Designing a minibinder against MntR

How can a small protein grip a surface that is both greasy and highly charged? This site on the bacterial transcriptional regulator MntR is mostly helical, with leucine, isoleucine, methionine and tyrosine set among acidic and basic side chains. A binder must cover the nonpolar patches while leaving each charge a partner or access to water.

Target sequence: MSKLTPSKQDYLEAILDLSVQGAPVRSIDVANALGFSRASVSRAIGLLRADGFLLQQPYGGITLTDLGRREAIKVRRRHDLLKYYLIHILLVPEEIAEEDACRMEHVVSSTTLEQIEAAATQHMKEFHGGR

Starting binder, 86 residues: ELTVKERLRKLRSSKDYSPSFPRYWVPVSDEEDAKMFAEFYVEEIRKEEPDAVITVEGDEVKDENGKQYFLYAIRIRSEEEAKKEQ

Folding the sequences together gives this model.
């Protein structure tokens, strides 16, 4: 049962964020960006590779597989939509909204998220376009 | 370890310039809506950090059901960092 844990989702999201126009990411880049030991990051990368979420190239360059990329984007989408909703619709202070979005992004259903996207999109149109 | 989650939270909430870590990334199902979100966040950044150099990089992705999403990664650099190779 190789289900993607919240911690693994966070690593995939970090790798996605560090990818510039799809360029390979090195494990040392992940370690430096997150402030973790290289050994801990290397172990997490190894687990993700074994589970089929990323590939590692000869120079240690990491690329997300199609599966890994889709999973990382799902987490990032949940986070950003939840944060917008909390801040701009529910008027939650940004620091609290960021914390809540981080906790919620791993558990919210896609059905609920689609409704949140619709609400966020409608709010954004009203804010900018008067609809 | 719980520190990965906390580090990501700090990076996403930080107003520090980070050449490698995007500040906003809003995947939505409609391309025009994605552009609208990107424009909104660019304007918010300009209000708070008028000297920042902002880069916006568009991308597309499909989920396992073939549904397509559009996103714009918004990154912030200081003028000094933008002039220099880091």
């Amino acid at each position: 049962m190789s289900k993607l844990t919240p911690s693994k989702q966070d690593y995939l999201e970090a790798i996605l964020d560090l990818s510039v126009q799809g360029a390979p990411v090195r494990s040392i880049d992940v370690a430096n960006a997150l402030g973790f030991s290289r050994a801990s990051v290397s172990r997490a990368i190894g687990l993700l590779r074994a589970d089929g979420f990323l590939l590692q190239q000869p120079y240690g360059g990491i690329t997300l597989t199609d599966l890994g990329r889709r999973e990382a984007i799902k987490v990032r989408r949940r986070h950003d939509l939840l944060k917008y909703y909390l801040i701009h619709i529910l008027l939650v202070p940004e620091e609290i909204a960021e914390e809540d979005a981080c906790r919620m992004e791993h558990v919210v259903s896609s059905t609920t998220l689609e409704q949140i996207e619709a609400a966020a999109t409608q709010h954004m149109k009203e804010f900018h376009g008067g609809r | 370890e719980l520190t990965v989650k906390e580090r990501l939270r700090k990076l996403r909430s930080s107003k520090d310039y980070s050449p490698s870590f995007p500040r906003y990334w809003v995947p939505v199902s409609d391309e025009e809506d994605a552009k609208m979100f990107a424009e909104f966040y660019v304007e918010e950044i300009r209000k708070e950090e008028p000297d920042a150099v902002i880069t916006v990089e568009g991308d597309e992705v499909k989920d396992e059901n073939g549904k397509q999403y559009f996103l714009y990664a918004i990154r912030i650099r200081s003028e000094e960092e933008a002039k220099k190779e880091q």

All structures and outcomes here are model predictions, untested by experiment. Every mutation is in the binder, and each mutant is made from the best design so far and compared with it.

1. Met36Thr with Phe37Ile is flagged as a possible affinity loss. In the starting binder's second helix, Met36 lies against target Met124 and Lys125, and Phe37 against target Tyr84, Ala120, Thr121 and Met124. The mutant cannot be placed reliably. Shorter, beta-branched side chains may cover this patch poorly, but either mutation could be responsible.

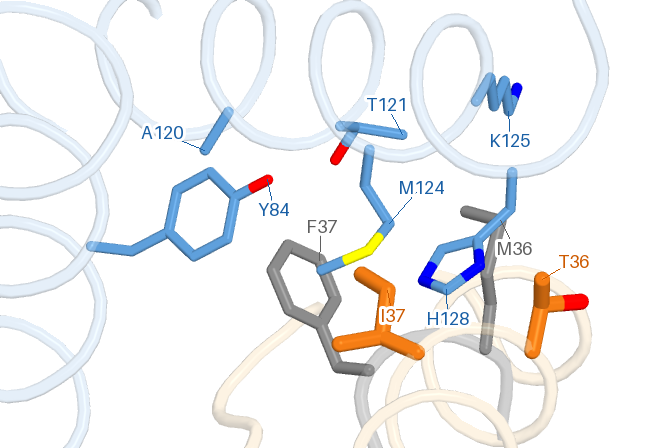
Met36Thr and Phe37Ile are overlaid on the earlier design's pose near target Tyr84, Met124 and Lys125, with old side chains gray, new ones orange and target residues blue. Throughout, dashed lines are the polar contacts of just the one model drawn; the text follows the consensus of the predictions, so the two can differ.

2. Provided Arg7Gln is present, the binder's predicted grip stays about the same. In the first helix, glutamine keeps arginine's hydrogen bond to the backbone of target Leu34 and its packing against target Leu34 and Phe36. The positive charge appears dispensable. The starting design stays.

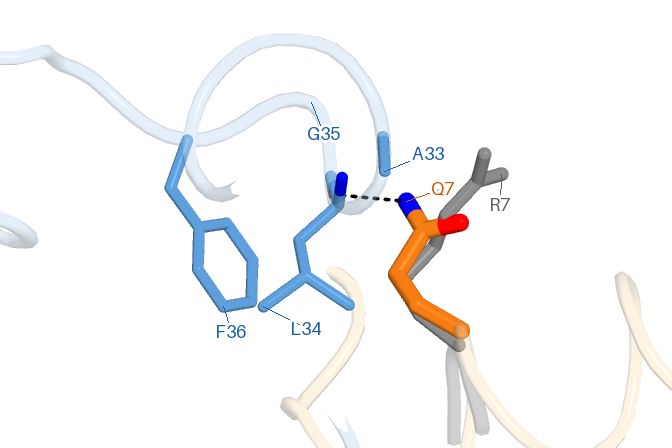
Arg7Gln is shown with target Leu34 and Phe36.

3. With Arg7Lys and Glu60Gln in place, modelled binding is about as strong as before. Lysine reproduces arginine's contacts, suggesting that position 7 accepts various long hydrogen-bond donors. On the second strand, position 60 gives up its backbone hydrogen bond to target Arg69 at no evident net cost. Neither mutation is kept.

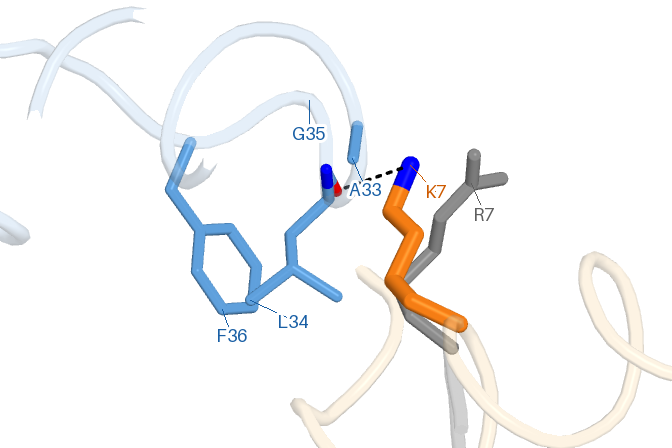
Arg7Lys is shown with target Leu34 and Phe36.

4. In silico, affinity declines sharply for the Phe21Leu, Phe40Leu, Val61Glu mutant. Originally, loop residue Phe21 touches target Asp17, Phe40 in the second helix meets target Tyr84, His88, Met124 and His128, and Val61 on the second strand rests on target Ile73. No dependable pose emerges. Losing Phe40's broad ring or putting a charge beside that isoleucine could each be costly.

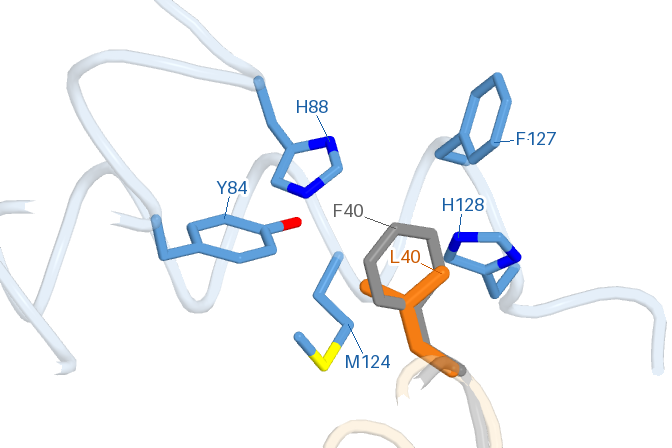
Phe40Leu is shown with target Tyr84, His88, Met124 and His128.

5. Lys5Asn with Asp63Trp is predicted to render the binder less potent at binding. Lys5, in the first helix, lies against target Asp10 and Cys102, while Asp63, on the second strand, only grazes target Arg70. The mutant's placement is uncertain. Removing a positive charge near an acid may hurt, as may the added bulk of tryptophan.

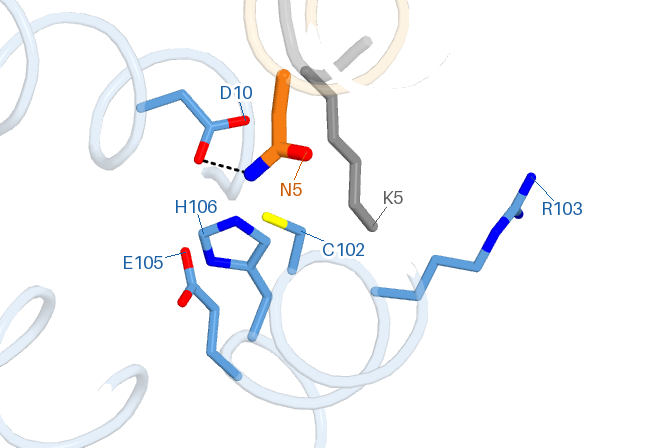
Lys5Asn is shown with target Asp10, Cys102 and Glu105.

6. The computed binding call for Trp25Phe with Val61Tyr is a gain. On the first strand, Phe25 retains tryptophan's packing against target Leu16 and Arg76 and its backbone hydrogen bond to target Asp80. Tyr61 reaches target Arg70 as well as Ile73. Wider coverage may help, although binder Lys67 loses its salt bridge to target Glu114. Both mutations are carried forward.

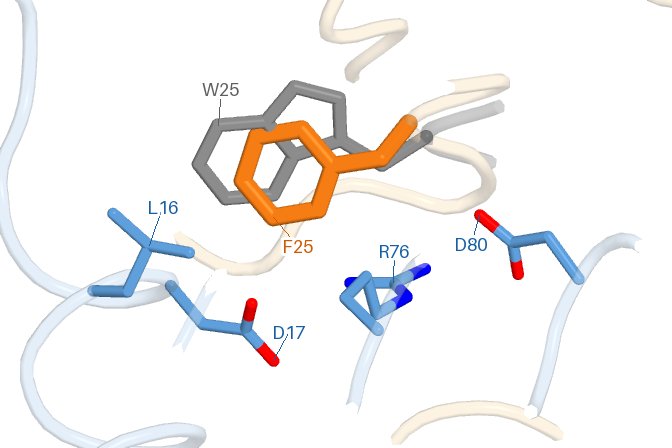
Trp25Phe is shown with target Leu16, Arg76 and Asp80.

7. Gly58Pro with Tyr61Val is flagged as probably neutral for affinity. Position 58, on the second strand, makes no lasting contact either way, and valine now touches target Arg69, Arg70 and Ile73. Binder Tyr24 picks up contacts as Phe25 loses them. Tyrosine thus seems optional at 61, though the proline complicates the comparison. The best design so far stands.

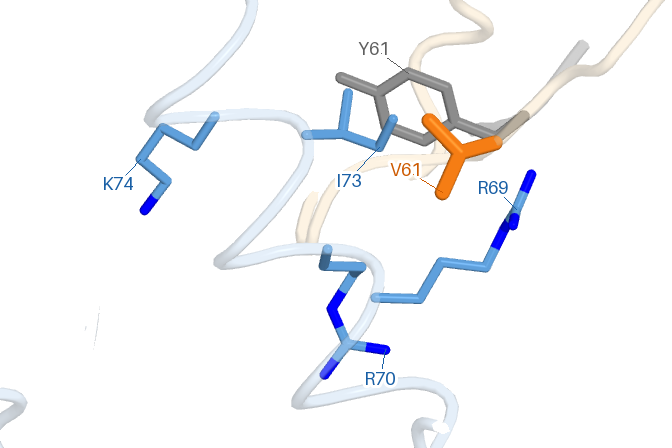
Tyr61Val is shown with target Arg69, Arg70 and Ile73.

8. Provided Pro22Ala, Val28Leu and Asp59Glu are present, predicted binding holds steady. In the loop, Ala22 trades proline's packing on target Asp17 and backbone bond to target Arg76 for a backbone bond to Asp17. The two conservative strand mutations preserve their contacts: Leu28 touches target Glu117, and Glu59 pairs with target Arg69. None is kept.

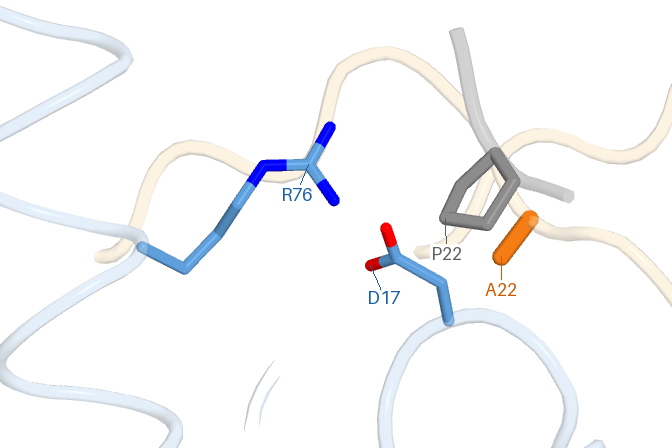
Pro22Ala is shown with target Asp17 and Arg76.

9. With Tyr24Ser, Phe37Leu and Arg77His in place, modelled binding is much weaker, and the pose is unreliable. Of the original binder residues, the strand residues Tyr24 and Arg77 make little or no contact, whereas Phe37 is well packed. Losing that ring is the natural suspect, as in mutant 1, although the other mutations could disturb the binder's fold.

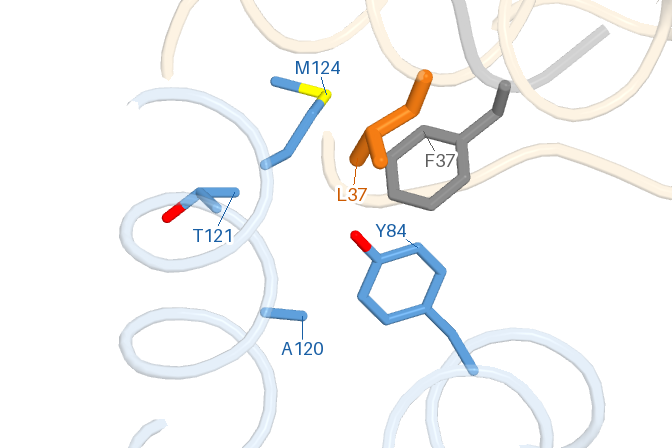
Phe37Leu is shown with target Tyr84, Ala120, Thr121 and Met124.

10. In silico, the Glu57Asp, Leu71Tyr mutant is on par with the best design so far. Either acid at 57 only brushes target Gln21. On the third strand, Tyr71 adds a hydrogen bond to target Arg69 and packing against target Ile73. Losses elsewhere, including binder Phe21's contact with target Ala33, may offset these. Neither mutation is retained.

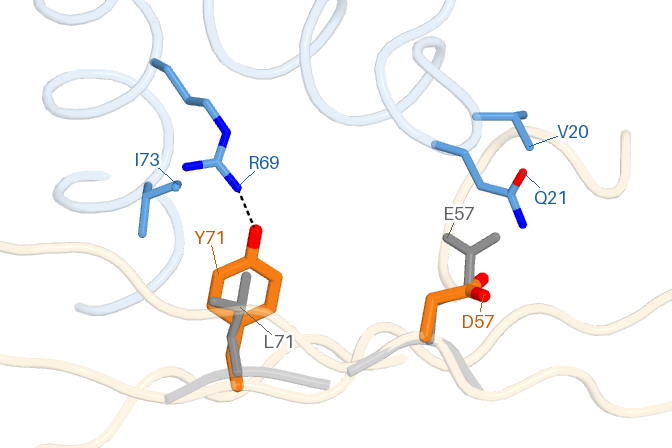
Glu57Asp and Leu71Tyr are shown with target Gln21, Arg69 and Ile73.

11. Phe25Leu with Tyr41Arg may make binding less potent, according to the model. Leucine loses the ring's contacts with target Leu16 and Arg76 and scarcely reaches target Asp80. In the second helix, Arg41 loses tyrosine's faint contact with target Tyr84. Position 25 may prefer a flat aromatic face against arginine, but its effect is not isolated.

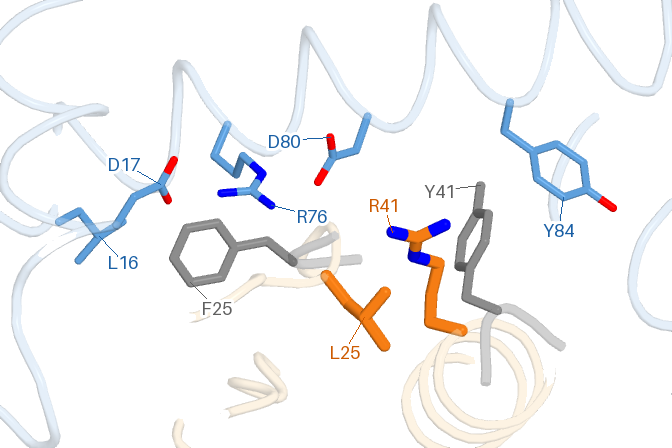
Phe25Leu and Tyr41Arg are shown with target Leu16, Arg76, Asp80 and Tyr84.

12. The computed call for Arg23Lys with Glu60Asp is no change in binding. Lys23, on the first strand, gains a backbone hydrogen bond to target Arg76, while either acid at 60 hardly meets target Arg69. Both swaps preserve charge at lightly engaged positions, which may explain the tie. Neither is adopted.

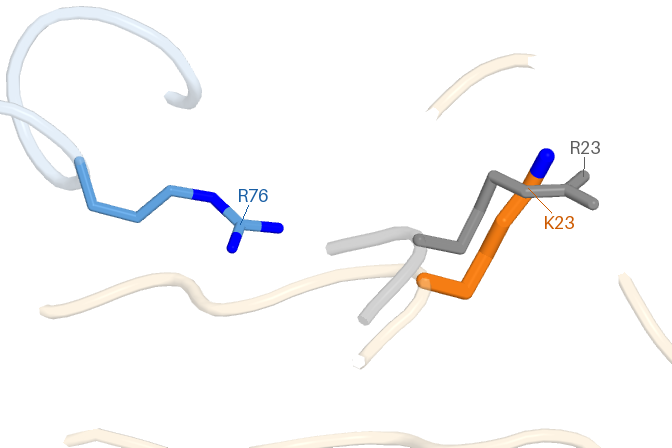
Arg23Lys is shown with target Arg76.

13. Pro27Ala is flagged as a possible affinity gain. On the first strand, alanine keeps proline's packing and backbone hydrogen bond with target Arg77 but releases target Ile73, which binder Leu71 now touches. Binder Phe25 also loses contacts, so the contacts alone do not explain the result. Removing proline's ring may let the strand settle more comfortably. Ala27 is carried forward.

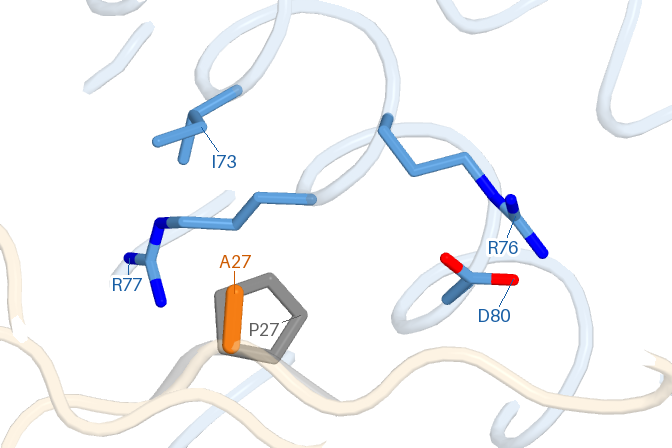
Pro27Ala is shown with target Ile73 and Arg77.

14. Provided Arg7Gln and Phe21Val are present, the predicted grip tightens. Gln7 keeps the hydrogen bond to target Leu34. Val21 still touches target Asp17 and Leu18 but leaves target Ala33, which binder Leu11 and Pro19 now reach. Since Arg7Gln alone is neutral in an earlier background, the smaller loop residue is the likelier cause, perhaps by letting its neighbors approach. Both are kept.

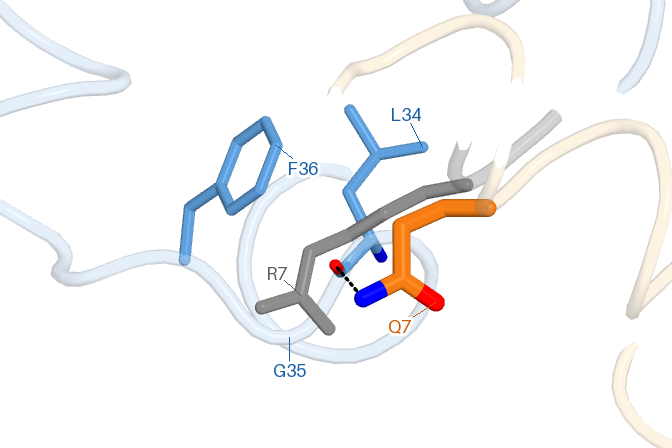
Arg7Gln is shown with target Leu34 and Phe36.

15. With Val28His and Phe40Ile in place, modelled binding is far weaker. His28 stays against target Glu117 and adds a hydrogen bond to target Thr121. Ile40 keeps target Met124 and His128 but loses target Tyr84 and His88. Together with mutant 4, this suggests that an aromatic ring is needed to span the patch, though neither mutant tests position 40 alone.

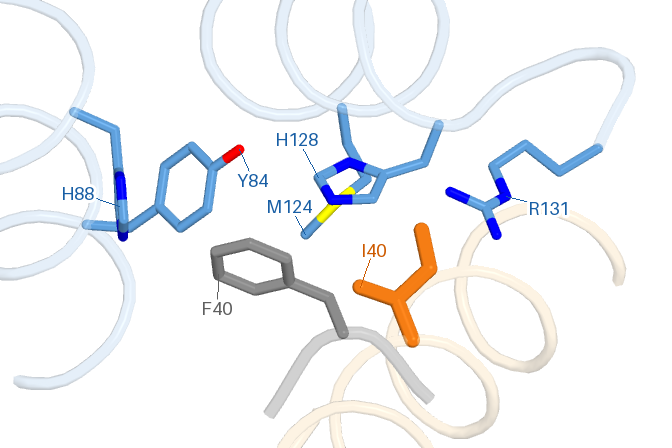
Phe40Ile is shown with target Tyr84, His88, Met124 and His128.

16. In silico, affinity improves for the Ser13Arg, Pro19Ile, Ser20Pro mutant. In the first helix, Arg13 forms a salt bridge to target Glu94 where serine had no stable contact, despite approaching target Lys83. In the loop, Ile19 largely relinquishes target Leu18 and Ala33, while Pro20 goes from grazing target Asp17 to packing against target Leu18 and Val20. The ion pair and the repacked loop may both contribute. All three mutations are kept.

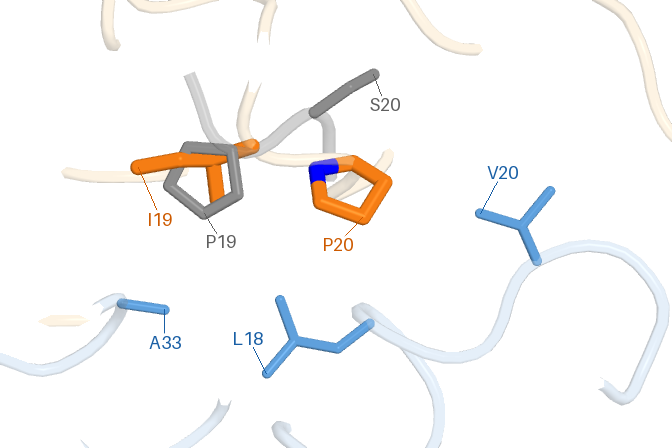
Pro19Ile and Ser20Pro are shown with target Leu18, Val20 and Ala33.

17. Ala27Lys with Glu60Arg is predicted to render binding much less potent. Lys27 reaches target Ile73, but it brings a positive charge close to target Arg77 and loses the backbone hydrogen bond there. Binder Val28 and Ser29 also lose contacts with target Glu117. Arg60, like glutamate, only skims target Arg69, so repulsion and crowding at 27 are the more plausible explanation.

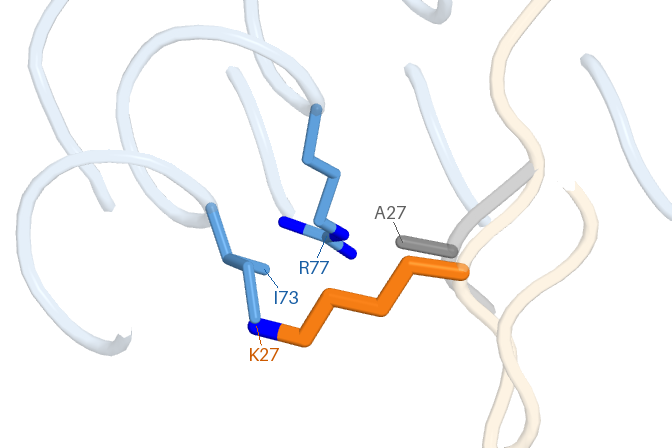
Ala27Lys is shown with target Ile73 and Arg77.

The best design overall is mutant 16, carrying Arg7Gln, Ser13Arg, Pro19Ile, Ser20Pro, Phe21Val, Trp25Phe, Pro27Ala and Val61Tyr. Its interface is confidently modelled, and it is predicted to bind far better than the starting design.

Final binder: ELTVKEQLRKLRRSKDYSIPVPRYFVAVSDEEDAKMFAEFYVEEIRKEEPDAVITVEGDEYKDENGKQYFLYAIRIRSEEEAKKEQ

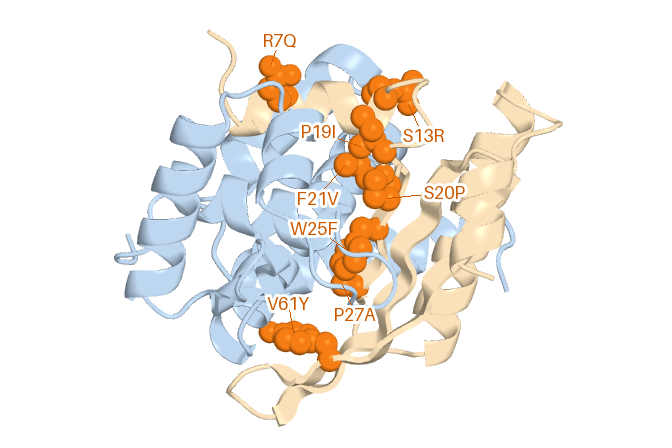
The final complex shows the target in pale blue and the binder in pale orange, with side chains that differ from the start as orange spheres.

What does this target want? The predictions favor phenylalanines at binder positions 37 and 40, over the patch around target Tyr84 and Met124, and an aromatic ring at 25 against target Arg76. They favor a small, uncharged residue at 27 beside target Arg77, and compact nonpolar residues at 20 and 21 against target Leu18. Position 61 accepts valine or tyrosine against target Ile73, and position 7 accepts arginine, lysine or glutamine as a donor to the backbone of target Leu34. Complementary charges complete the modelled interface, with binder Lys5, Arg12 and Arg13 meeting target acids, and binder Asp33, Asp59 and Glu64 meeting target bases.

The predictions argue against aliphatic replacements at 25, 37 and 40, and against a long positive side chain at 27. Most of these preferences are inferred from combined mutations, so they remain provisional.